# A helical minibinder against a Porphyromonas transglycosylase

The target is the endolytic murein transglycosylase of Porphyromonas, or possibly one domain of it, and the binder is a 65-residue, three-helix protein. All structures and binding outcomes here are model predictions, not experimental findings.

Target sequence: MTSYNMDGDAPVSLYVYPGDDWGTVASKLGETTSVRHKRDLALVGSLGDAPCAGHYRVRPDETTLGLYRMVSRGLQAPVRITFTTTREVGQLWRRLSDQLMCDSTDIASAMTDRALLDSLDIQDSTLAFHLIPNTYEVYWTDSARSVVRRLARESRAFWSEERLAKASALEMTPMEVTTLASIINEESAKRDEYPVIAGLYLNRLKRGIPLQSDPTVLFAIGDRSIRRVLHKHLEVESPYNTYLYKGLPPGPIRIPSADAIDAVLSPTKHGYIYMCAKEDFSGYHNFAASYSEHMRNARAYATALNERNIH

Starting design: MKDLTLEELLRLSDEEFEKNLDILAEIHDEHMEEEERNGDEKMQDALFRLMRRVDRAFQERYERI

This is the structural model for those sequences.
């Protein structure tokens, strides 16, 4: 049998949907397949088992019989699904569905299926805790419900004995650690700063100082068009508003990164309780243990901002 | 420590605001050190409410966007 991947030297992906016949499979291999190869596959397929839905990797040297065996027996190659820290769950459902056979409606339905989530001990307010950003190997044909169960299982595995011990040493639950990590992800994009910011918020919690995090106010309002928190916004009545209530909000304000979670578990020890944007506009922060020093840092930033607006 | 409103802070001249800011920051730090030792949660709460208003007034005066 002659090869099916004659235009290249690397394997190609073949996606077979439920109900696809061998004619469809041949067409999906497309213009890389000679007329003779298409006839051979149709002939062999007409005498044997139907194609199985799946994702398959077809080698350049794959024979007609080899392709038939692979697809008729459902010998799938896994796919990699990837997601990152995010605020927007609708975009997450689309991102997952773009990498799977099931669609975004299937994923949204599974993620809101009360019976499924109850069986996994997932509450609506804690969904973000069970979604650890990473790349996972799954089969393209895995159901939306199977993907949800997989992500829940991966979250449980992420919370290893070592991580659980670190959280316990901080006198924090994994949910509380994840909640603080979500705030850190909103405050900074600089991963190497996460442990210092974690230490700052832990100092405030320990001393009974409100977190006063603008991202928690924005989450409580729920209006993503707001670019800057104004004084009027600080009065929004919500258990998420850390200007009104001491301590952590009831749950995460976004799906946090693993780096932010680990920064909370291994924070930098310091006395800082104030931070403001650095005057060099790097995206880093100046930290302070006193309000006097904090105000000096704030003046440096304000001066730099005004100089840019002139020049 | 006086309980100045946001509106009162915004009405100050720039010279008056800067003079008061330095004094208020120093008083705030002295009271925070004292409240940490004594554990007076009411005074600590009042200090952080004032700090919020001072920070917002500063932003409105100097961080115009």
């Amino acid at each position: 049998m002659t090869s099916y991947n004659m235009d290249g030297d690397a394997p190609v992906s073949l996606y077979v949907y439920p109900g696809d016949d061998w004619g469809t499979v041949a067409s999906k291999l497309g213009e890389t397949t000679s007329v003779r190869h298409k006839r051979d596959l149709a002939l062999v397929g007409s005498l044997g088992d139907a194609p199985c839905a799946g994702h398959y990797r077809v080698r350049p040297d794959e024979t007609t019989l080899g392709l038939y065996r692979m697809v008729s027996r459902g010998l799938q190659a896994p796919v990699r699904i990837t997601f990152t820290t995010t605020r927007e769950v609708g975009q997450l459902w689309r991102r997952l569905s773009d990498q799977l056979m099931c669609d975004s409606t299937d994923i949204a339905s599974a993620m809101t299926d009360r019976a499924l989530l109850d069986s996994l001990d997932i509450q609506d307010s804690t969904l973000a805790f069970h979604l650890i950003p990473n790349t996972y190997e799954v089969y393209w044909t895995d159901s939306a419900r199977s993907v949800v169960r997989r992500l829940a299982r991966e979250s449980r595995a992420f919370w290893s004995e070592e991580r659980l011990a670190k959280a316990s040493a901080l006198e924090m639950t994994p949910m509380e650690v994840t909640t603080l990590a979500s705030i850190i992800n909103e405050e900074s994009a600089k991963r190497d700063e996460y442990p210092v910011i974690a230490g700052l918020y832990l100092n405030r919690l320990k001393r009974g100082i409100p977190l006063q995090s603008d991202p928690t106010v924005l989450f409580a309002i729920g209006d993503r068009s707001i670019r800057r928190v104004l004084h009027k916004h600080l009065e929004v009545e919500s258990p998420y508003n850390t200007y009104l209530y001491k301590g952590l909000p009831p749950g995460p304000i976004r799906i946090p990164s693993a780096d932010a979670i680990d920064a909370v578990l291994s924070p930098t020890k310091h006395g800082y309780i104030y931070m403001c944007a650095k005057e060099d506009f790097s995206g880093y922060h100046n930290f302070a243990a006193s309000y006097s020093e904090h105000m000096r840092n704030a003046r440096a930033y304000a001066t730099a901002l005004n100089e840019r607006n002139i020049h | 420590m006086k309980d100045l409103t946001l509106e009162e802070l915004l009405r100050l001249s720039d010279e008056e605001f800067e003079k008061n800011l330095d004094i208020l920051a120093e008083i705030h730090d002295e009271h925070m050190e004292e409240e940490e030792r004594n554990g007076d949660e009411k005074m600590q709460d009042a200090l952080f409410r004032l700090m919020r208003r001072v920070d917002r007034a500063f932003q409105e005066r100097y961080e115009r966007i």

The binder rests mainly on helices 2 and 3. Its Ala25, His28, Asp29, Met51 and Asp55 surround the target's Tyr291, while its Phe58 lies along the same target helix, against Met295, Ala298, Arg299 and Ala302. On one side, binder Phe48 meets target Ile209 and Tyr274. On another, binder Arg52 and Arg56 reach target Leu234. Acidic binder residues form salt bridges with the target's Arg207, Lys246 and Arg299.

Each variant is made from, and compared with, the best design so far, called the template. Mutations are always in the binder.

## Helix 3 against the target's Tyr291 helix

Against the template, Asp55Asn + Phe58Tyr is predicted to give a poorer binder. In the template, Asp55 hydrogen-bonds to target Tyr291 and Phe58 covers a largely nonpolar stretch of the target helix. The variant has no reliable pose, so its contacts are unknown. An amide can still hydrogen-bond, and the new tyrosine hydroxyl may be awkward to accommodate, but the two effects cannot be separated here.

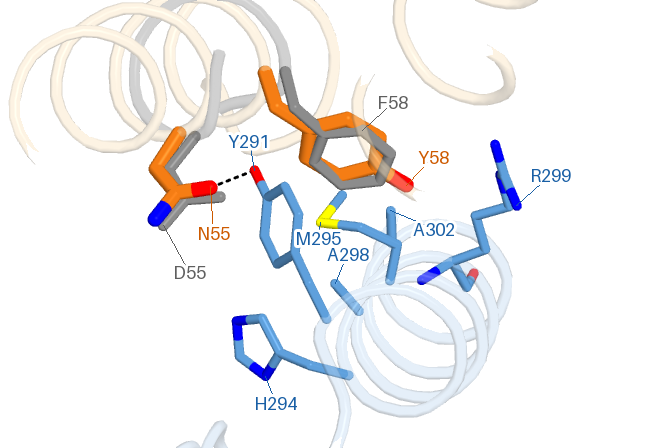
Phe58Tyr and Asp55Asn beside target Tyr291, Met295, Arg299 and Ala302, with old side chains in gray, new ones in orange and target residues in blue. Each close-up shows one of several predicted models, with close polar atoms joined by dashes; a bond that most other predictions lack is treated as absent in the text.

In the Glu18Asp + Asp55Val variant, the predicted interaction is greatly weakened. No dependable placement emerges. Valine cannot make the side-chain hydrogen bond to target Tyr291, and its branched shape is less suited to a helix. The shorter Asp18, in helix 2, may also fall short of target Arg299, the salt-bridge partner of Glu18.

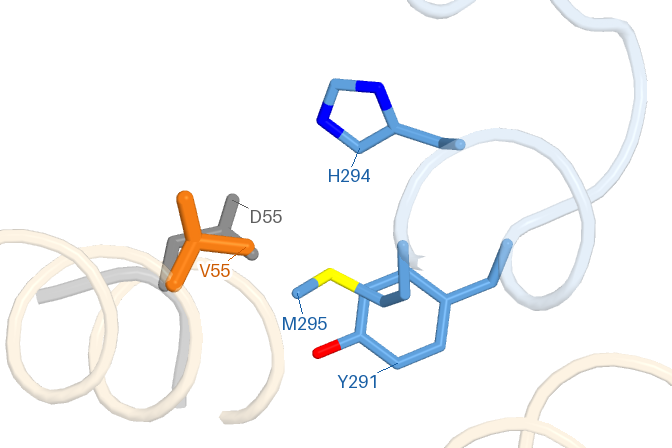
Asp55Val near target Tyr291, His294 and Met295.

The computed effect of Asp45Gln + Asp55Ile on target engagement is a large reduction. The pose is again uncertain. Gln45 lacks the charge that pairs with target Lys246, and Ile55 offers no polar group to target Tyr291. The shared result with valine suggests that branched hydrophobic residues suit position 55 poorly, although neither is tested alone.

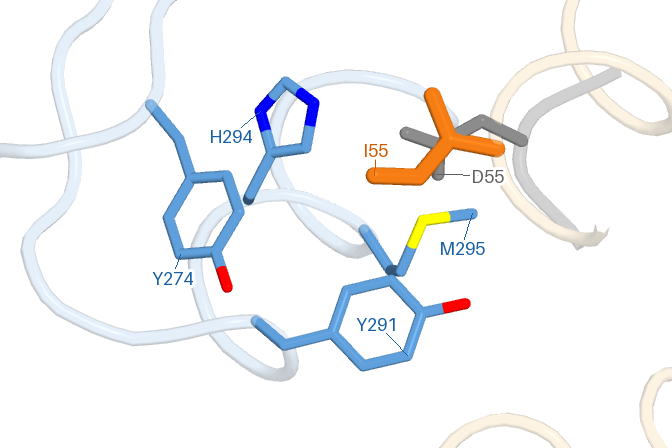
Asp55Ile near target Tyr274, Tyr291, His294 and Met295.

## Around the target's Tyr274 and Tyr291

As far as binding goes, Ala25Asn + Phe48Tyr is predicted to be detrimental. Ala25 sits against target Tyr291 and Ser292, where a larger side chain may crowd the fit. Tyr48 adds a hydroxyl to a ring that lies against target Ile209 and Tyr274. Without a trustworthy model of this complex, either explanation remains possible.

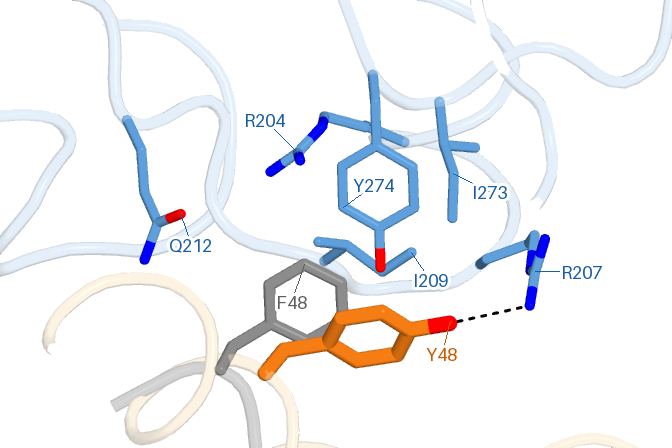
Phe48Tyr among target Arg204, Arg207, Ile209, Gln212, Ile273 and Tyr274.

With Met51Val + Asp55Asn + Glu63Val, the modelled association seems to improve, and this variant becomes the template. Val51 keeps contact with target Tyr291 but no longer reaches Tyr274. Asn55 retains the hydrogen bond to target Tyr291 without carrying a charge. In the binder's tail, Val63 gives up a backbone hydrogen bond to target Arg228 and shifts from Tyr301 and Leu305 to Ala302 and Leu305, a nonpolar pair that plausibly suits it.

Binder Leu24 now touches target Tyr291, and binder Met32 meets target Arg207 and Ile209. Binder Asp22 loses its salt bridge, and Asp29 some of its contacts. Asn55 is evidently acceptable in this setting, which casts suspicion on Tyr58 in the first variant.

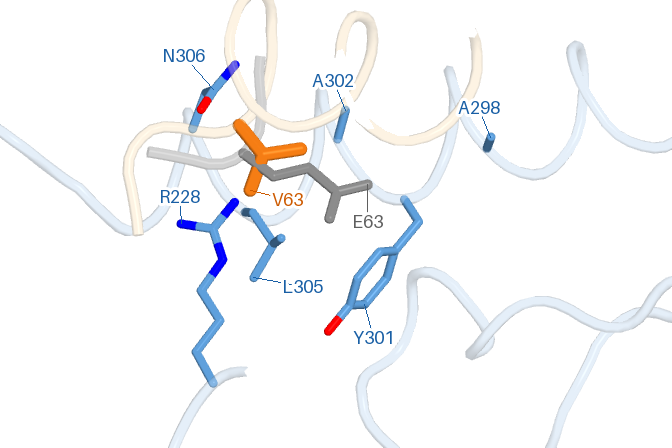
Glu63Val near target Arg228, Tyr301, Ala302 and Leu305.

Val51Met + Asn55Asp is expected to leave a far poorer binder than the template. It restores both original residues while keeping Val63. Met51 reaches target Tyr274 again and Asp55 still hydrogen-bonds to target Tyr291, but binder Leu24 loses that tyrosine and binder Met32 loses target Arg207. Val63 alone therefore does not account for the preceding gain. A smaller residue at 51, a neutral one at 55, or both may let the helices settle better around the target's ring.

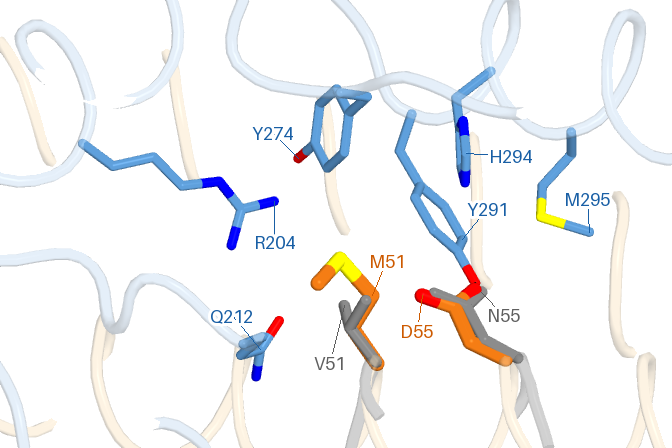
Asn55Asp and Val51Met beside target Tyr274, Tyr291, His294 and Met295.

## Polar partners and the nonpolar patches beside them

In the Glu18Leu + Val54Ala variant, the computed interaction is weakened. Leu18 only grazes target Arg299, where Glu18 forms a salt bridge, although binder Asp22 regains its own bridge to that arginine. Position 54 has little contact with the target either way. The lost charge pair may contribute, as may looser packing within the binder around Ala54.

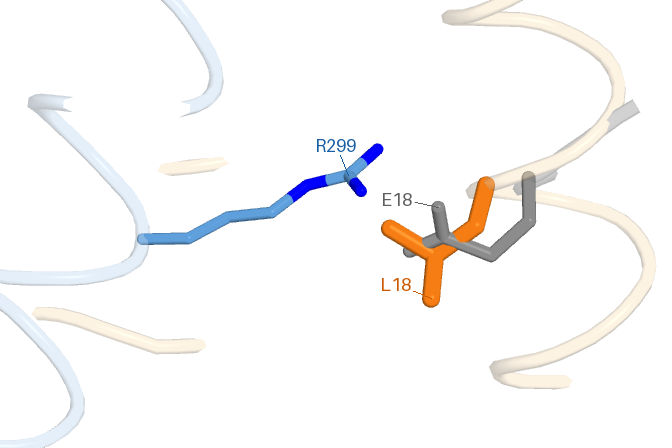
Glu18Leu beside target Arg299.

Predicted target engagement falls sharply with Leu24Phe + Glu41Tyr + Asn55Ile. No convincing pose is found. Phe24 adds bulk next to target Tyr291, Tyr41 cannot form a salt bridge with target Lys246, and Ile55 removes the hydrogen-bonding side chain. This fits the earlier pattern at position 55, though the other mutations may share responsibility.

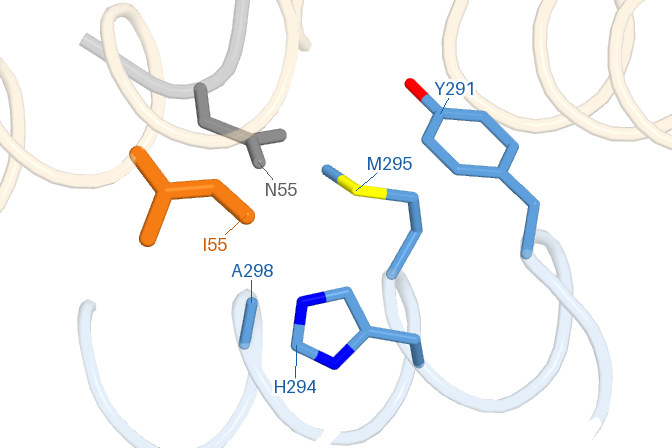
Asn55Ile near target Tyr291, His294, Met295 and Ala298.

For binding, Met32Asp + Gln44Thr + Phe58Asp is predicted to be strongly detrimental. The complex cannot be modelled with assurance. The aspartates replace nonpolar groups that cover target Ile209 and the surface around Met295 and Ala298, and burying charge there is probably costly even with arginines nearby. Thr44 may also be too short to reach the backbone of target Arg207 and Gly208, as Gln44 does.

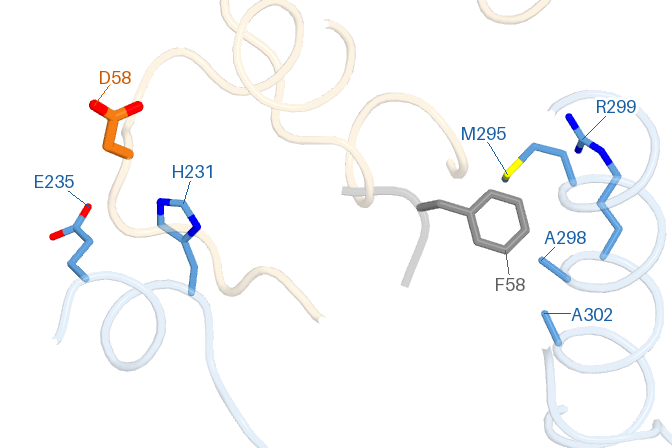
Phe58Asp, with the variant overlaid on the earlier design's pose, near target Met295, Ala298, Arg299 and Ala302.

With Glu41Gln + Tyr62Phe, the predicted association seems to hold, and the template is retained. Gln41 loses the salt bridge to target Lys246 and makes only glancing contact. Phe62 keeps a backbone hydrogen bond to target Asn306 and takes over the contact with Ala302 from binder Val63. Neither this salt bridge nor the tyrosine hydroxyl appears essential, though small effects could cancel.

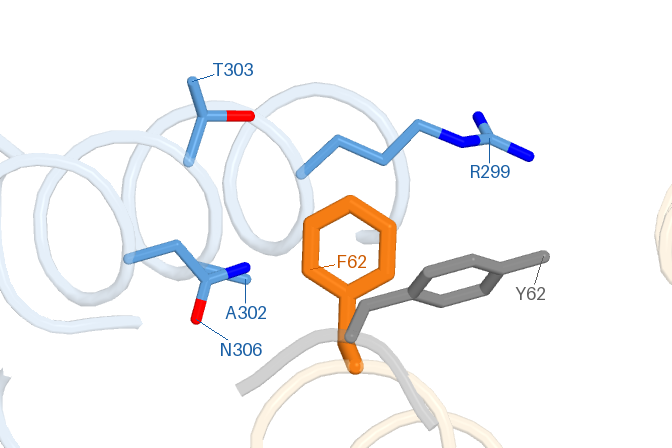
Tyr62Phe beside target Arg299, Ala302, Thr303 and Asn306.

## Helices 1 and 2 of the binder

Leu6Tyr + His28Gln is predicted to yield a better binder, and both mutations enter the template. Tyr6, in helix 1, lies against target His231 as leucine did. Gln28 keeps the hydrogen bond to target Tyr274 and the contact with Tyr291, but no longer rests against Tyr274.

Binder Asp22 recovers its bridge to target Arg299, and binder Asp29 regains contact with target Tyr291 and the Ser292 backbone, while Met32 and the binder's C-terminal end lose some contacts. The flexible glutamine may let helix 2 seat better, or the tyrosine ring may suit the target's histidine. The contacts do not settle which matters.

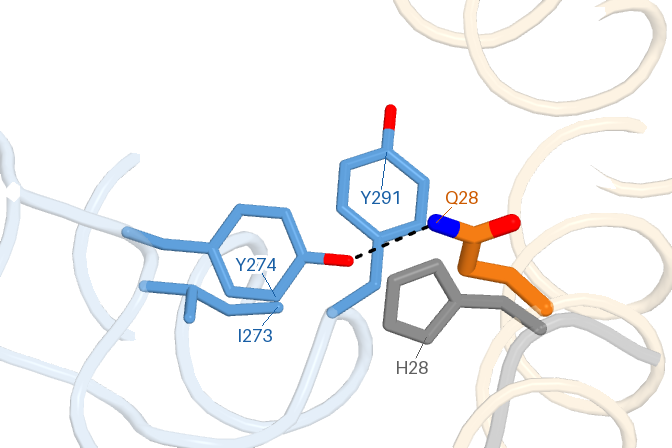
His28Gln beside target Ile273, Tyr274 and Tyr291.

In the Glu18Leu + Ala25Lys + Glu41Ser variant, the modelled interaction is much weaker. Its placement is unreliable. The acidic partners of target Arg299 and Lys246 at positions 18 and 41 are gone, and a long, charged lysine replaces the methyl group facing target Tyr291 and Ser292. Together with the Asn25 variant, this suggests limited room at position 25, without proving it.

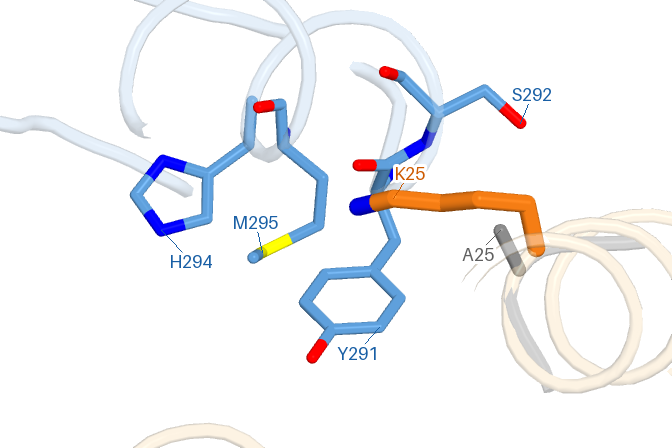
Ala25Lys, with the variant overlaid on the earlier design's pose, near target Tyr291, Ser292, His294 and Met295.

Asp29Glu + Val54Ile greatly reduces computed target engagement. Asp29 hydrogen-bonds to the backbone of target Tyr291 and Ser292 and to the serine side chain, an arrangement typical of an acid capping the start of a helix. Glu29 loses these bonds and merely brushes target Ser290. Binder Asp22 and Met32 also lose contacts, while Ile54 remains marginal to the interface. The likeliest cause is that glutamate, despite its identical charge, is too long for the cap.

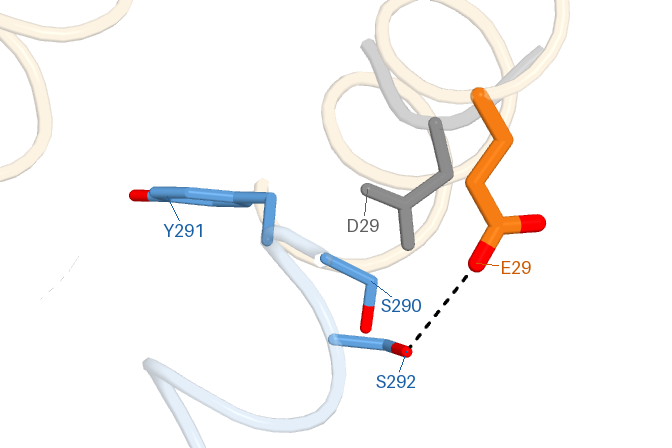
Asp29Glu beside target Ser290, Tyr291 and Ser292.

## Helix 3 at the target's His231 and Ile209

Arg53Asp + Arg56Phe is predicted to benefit binding, and it becomes the template. Arg53 scarcely reaches target His231, whereas Asp53 hydrogen-bonds to it. Arg56 makes a salt bridge with target Asp214 and hydrogen bonds to Tyr243 and the Val229 backbone. Phe56 gives these up and nestles among target Val229, Leu230, His231, Leu234 and Tyr243. Covering this largely hydrophobic patch may be worth more than the arginine's polar bonds, though Asp53 may supply some or all of the gain.

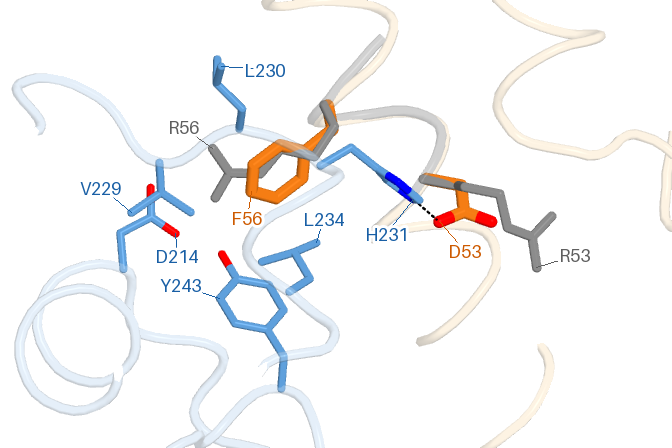
Arg56Phe and Arg53Asp among target Asp214, Val229, Leu230, His231, Leu234 and Tyr243.

With Glu18Asp + Phe48Trp, the computed association seems unchanged, so the template stays. Trp48 keeps the contact with target Ile209 and the backbone hydrogen bond to Gln212, and extends to Arg204, Pro210, Ile273 and Tyr274. Asp18 loses the salt bridge to target Arg299, and binder Gln44 loses its bond to target Arg207. Gains and losses may offset each other, or neither may matter much.

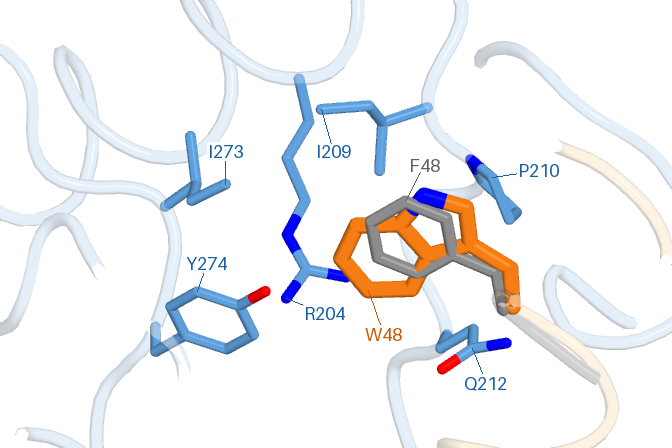
Phe48Trp among target Arg204, Ile209, Pro210, Gln212, Ile273 and Tyr274.

## The resulting design

The best design overall carries Leu6Tyr + His28Gln + Met51Val + Arg53Asp + Asp55Asn + Arg56Phe + Glu63Val. It is predicted to bind far better than the starting design, and its interface is modelled with confidence.

Final design: MKDLTYEELLRLSDEEFEKNLDILAEIQDEHMEEEERNGDEKMQDALFRLVRDVNFAFQERYVRI

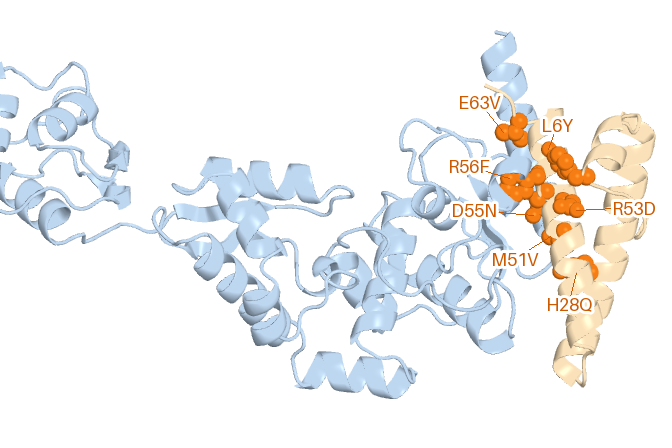
The whole final complex, with the target in pale blue, the binder in pale orange and side chains that differ from the start as orange spheres.

## What this target wants

The predictions favor a close fit around target Tyr291. On the binder, that means a small residue at 25, an aspartate at 29 to cap the target helix, and a hydrogen-bonding residue at 55, preferably asparagine paired with valine at 51. Leu24 and Gln28 complete this surround, with the glutamine bonded to target Tyr274.

They also favor nonpolar cover on the neighboring patches: binder Phe58 over target Met295 and Ala298, Phe56 over the Val229 to Leu234 region, and Met32 with phenylalanine or tryptophan at 48 over Ile209. Binder Asp53 supplies a polar partner for target His231. Acids facing the target's basic rim are reasonable, but the bridges from positions 18 and 41 can each be lost without a net predicted penalty.

The changes to avoid, all seen only in combination with others, are branched hydrophobic residues at 55, a longer acid at 29, larger side chains at 25, and charge or an added hydroxyl on the nonpolar contacts at 32, 48 and 58.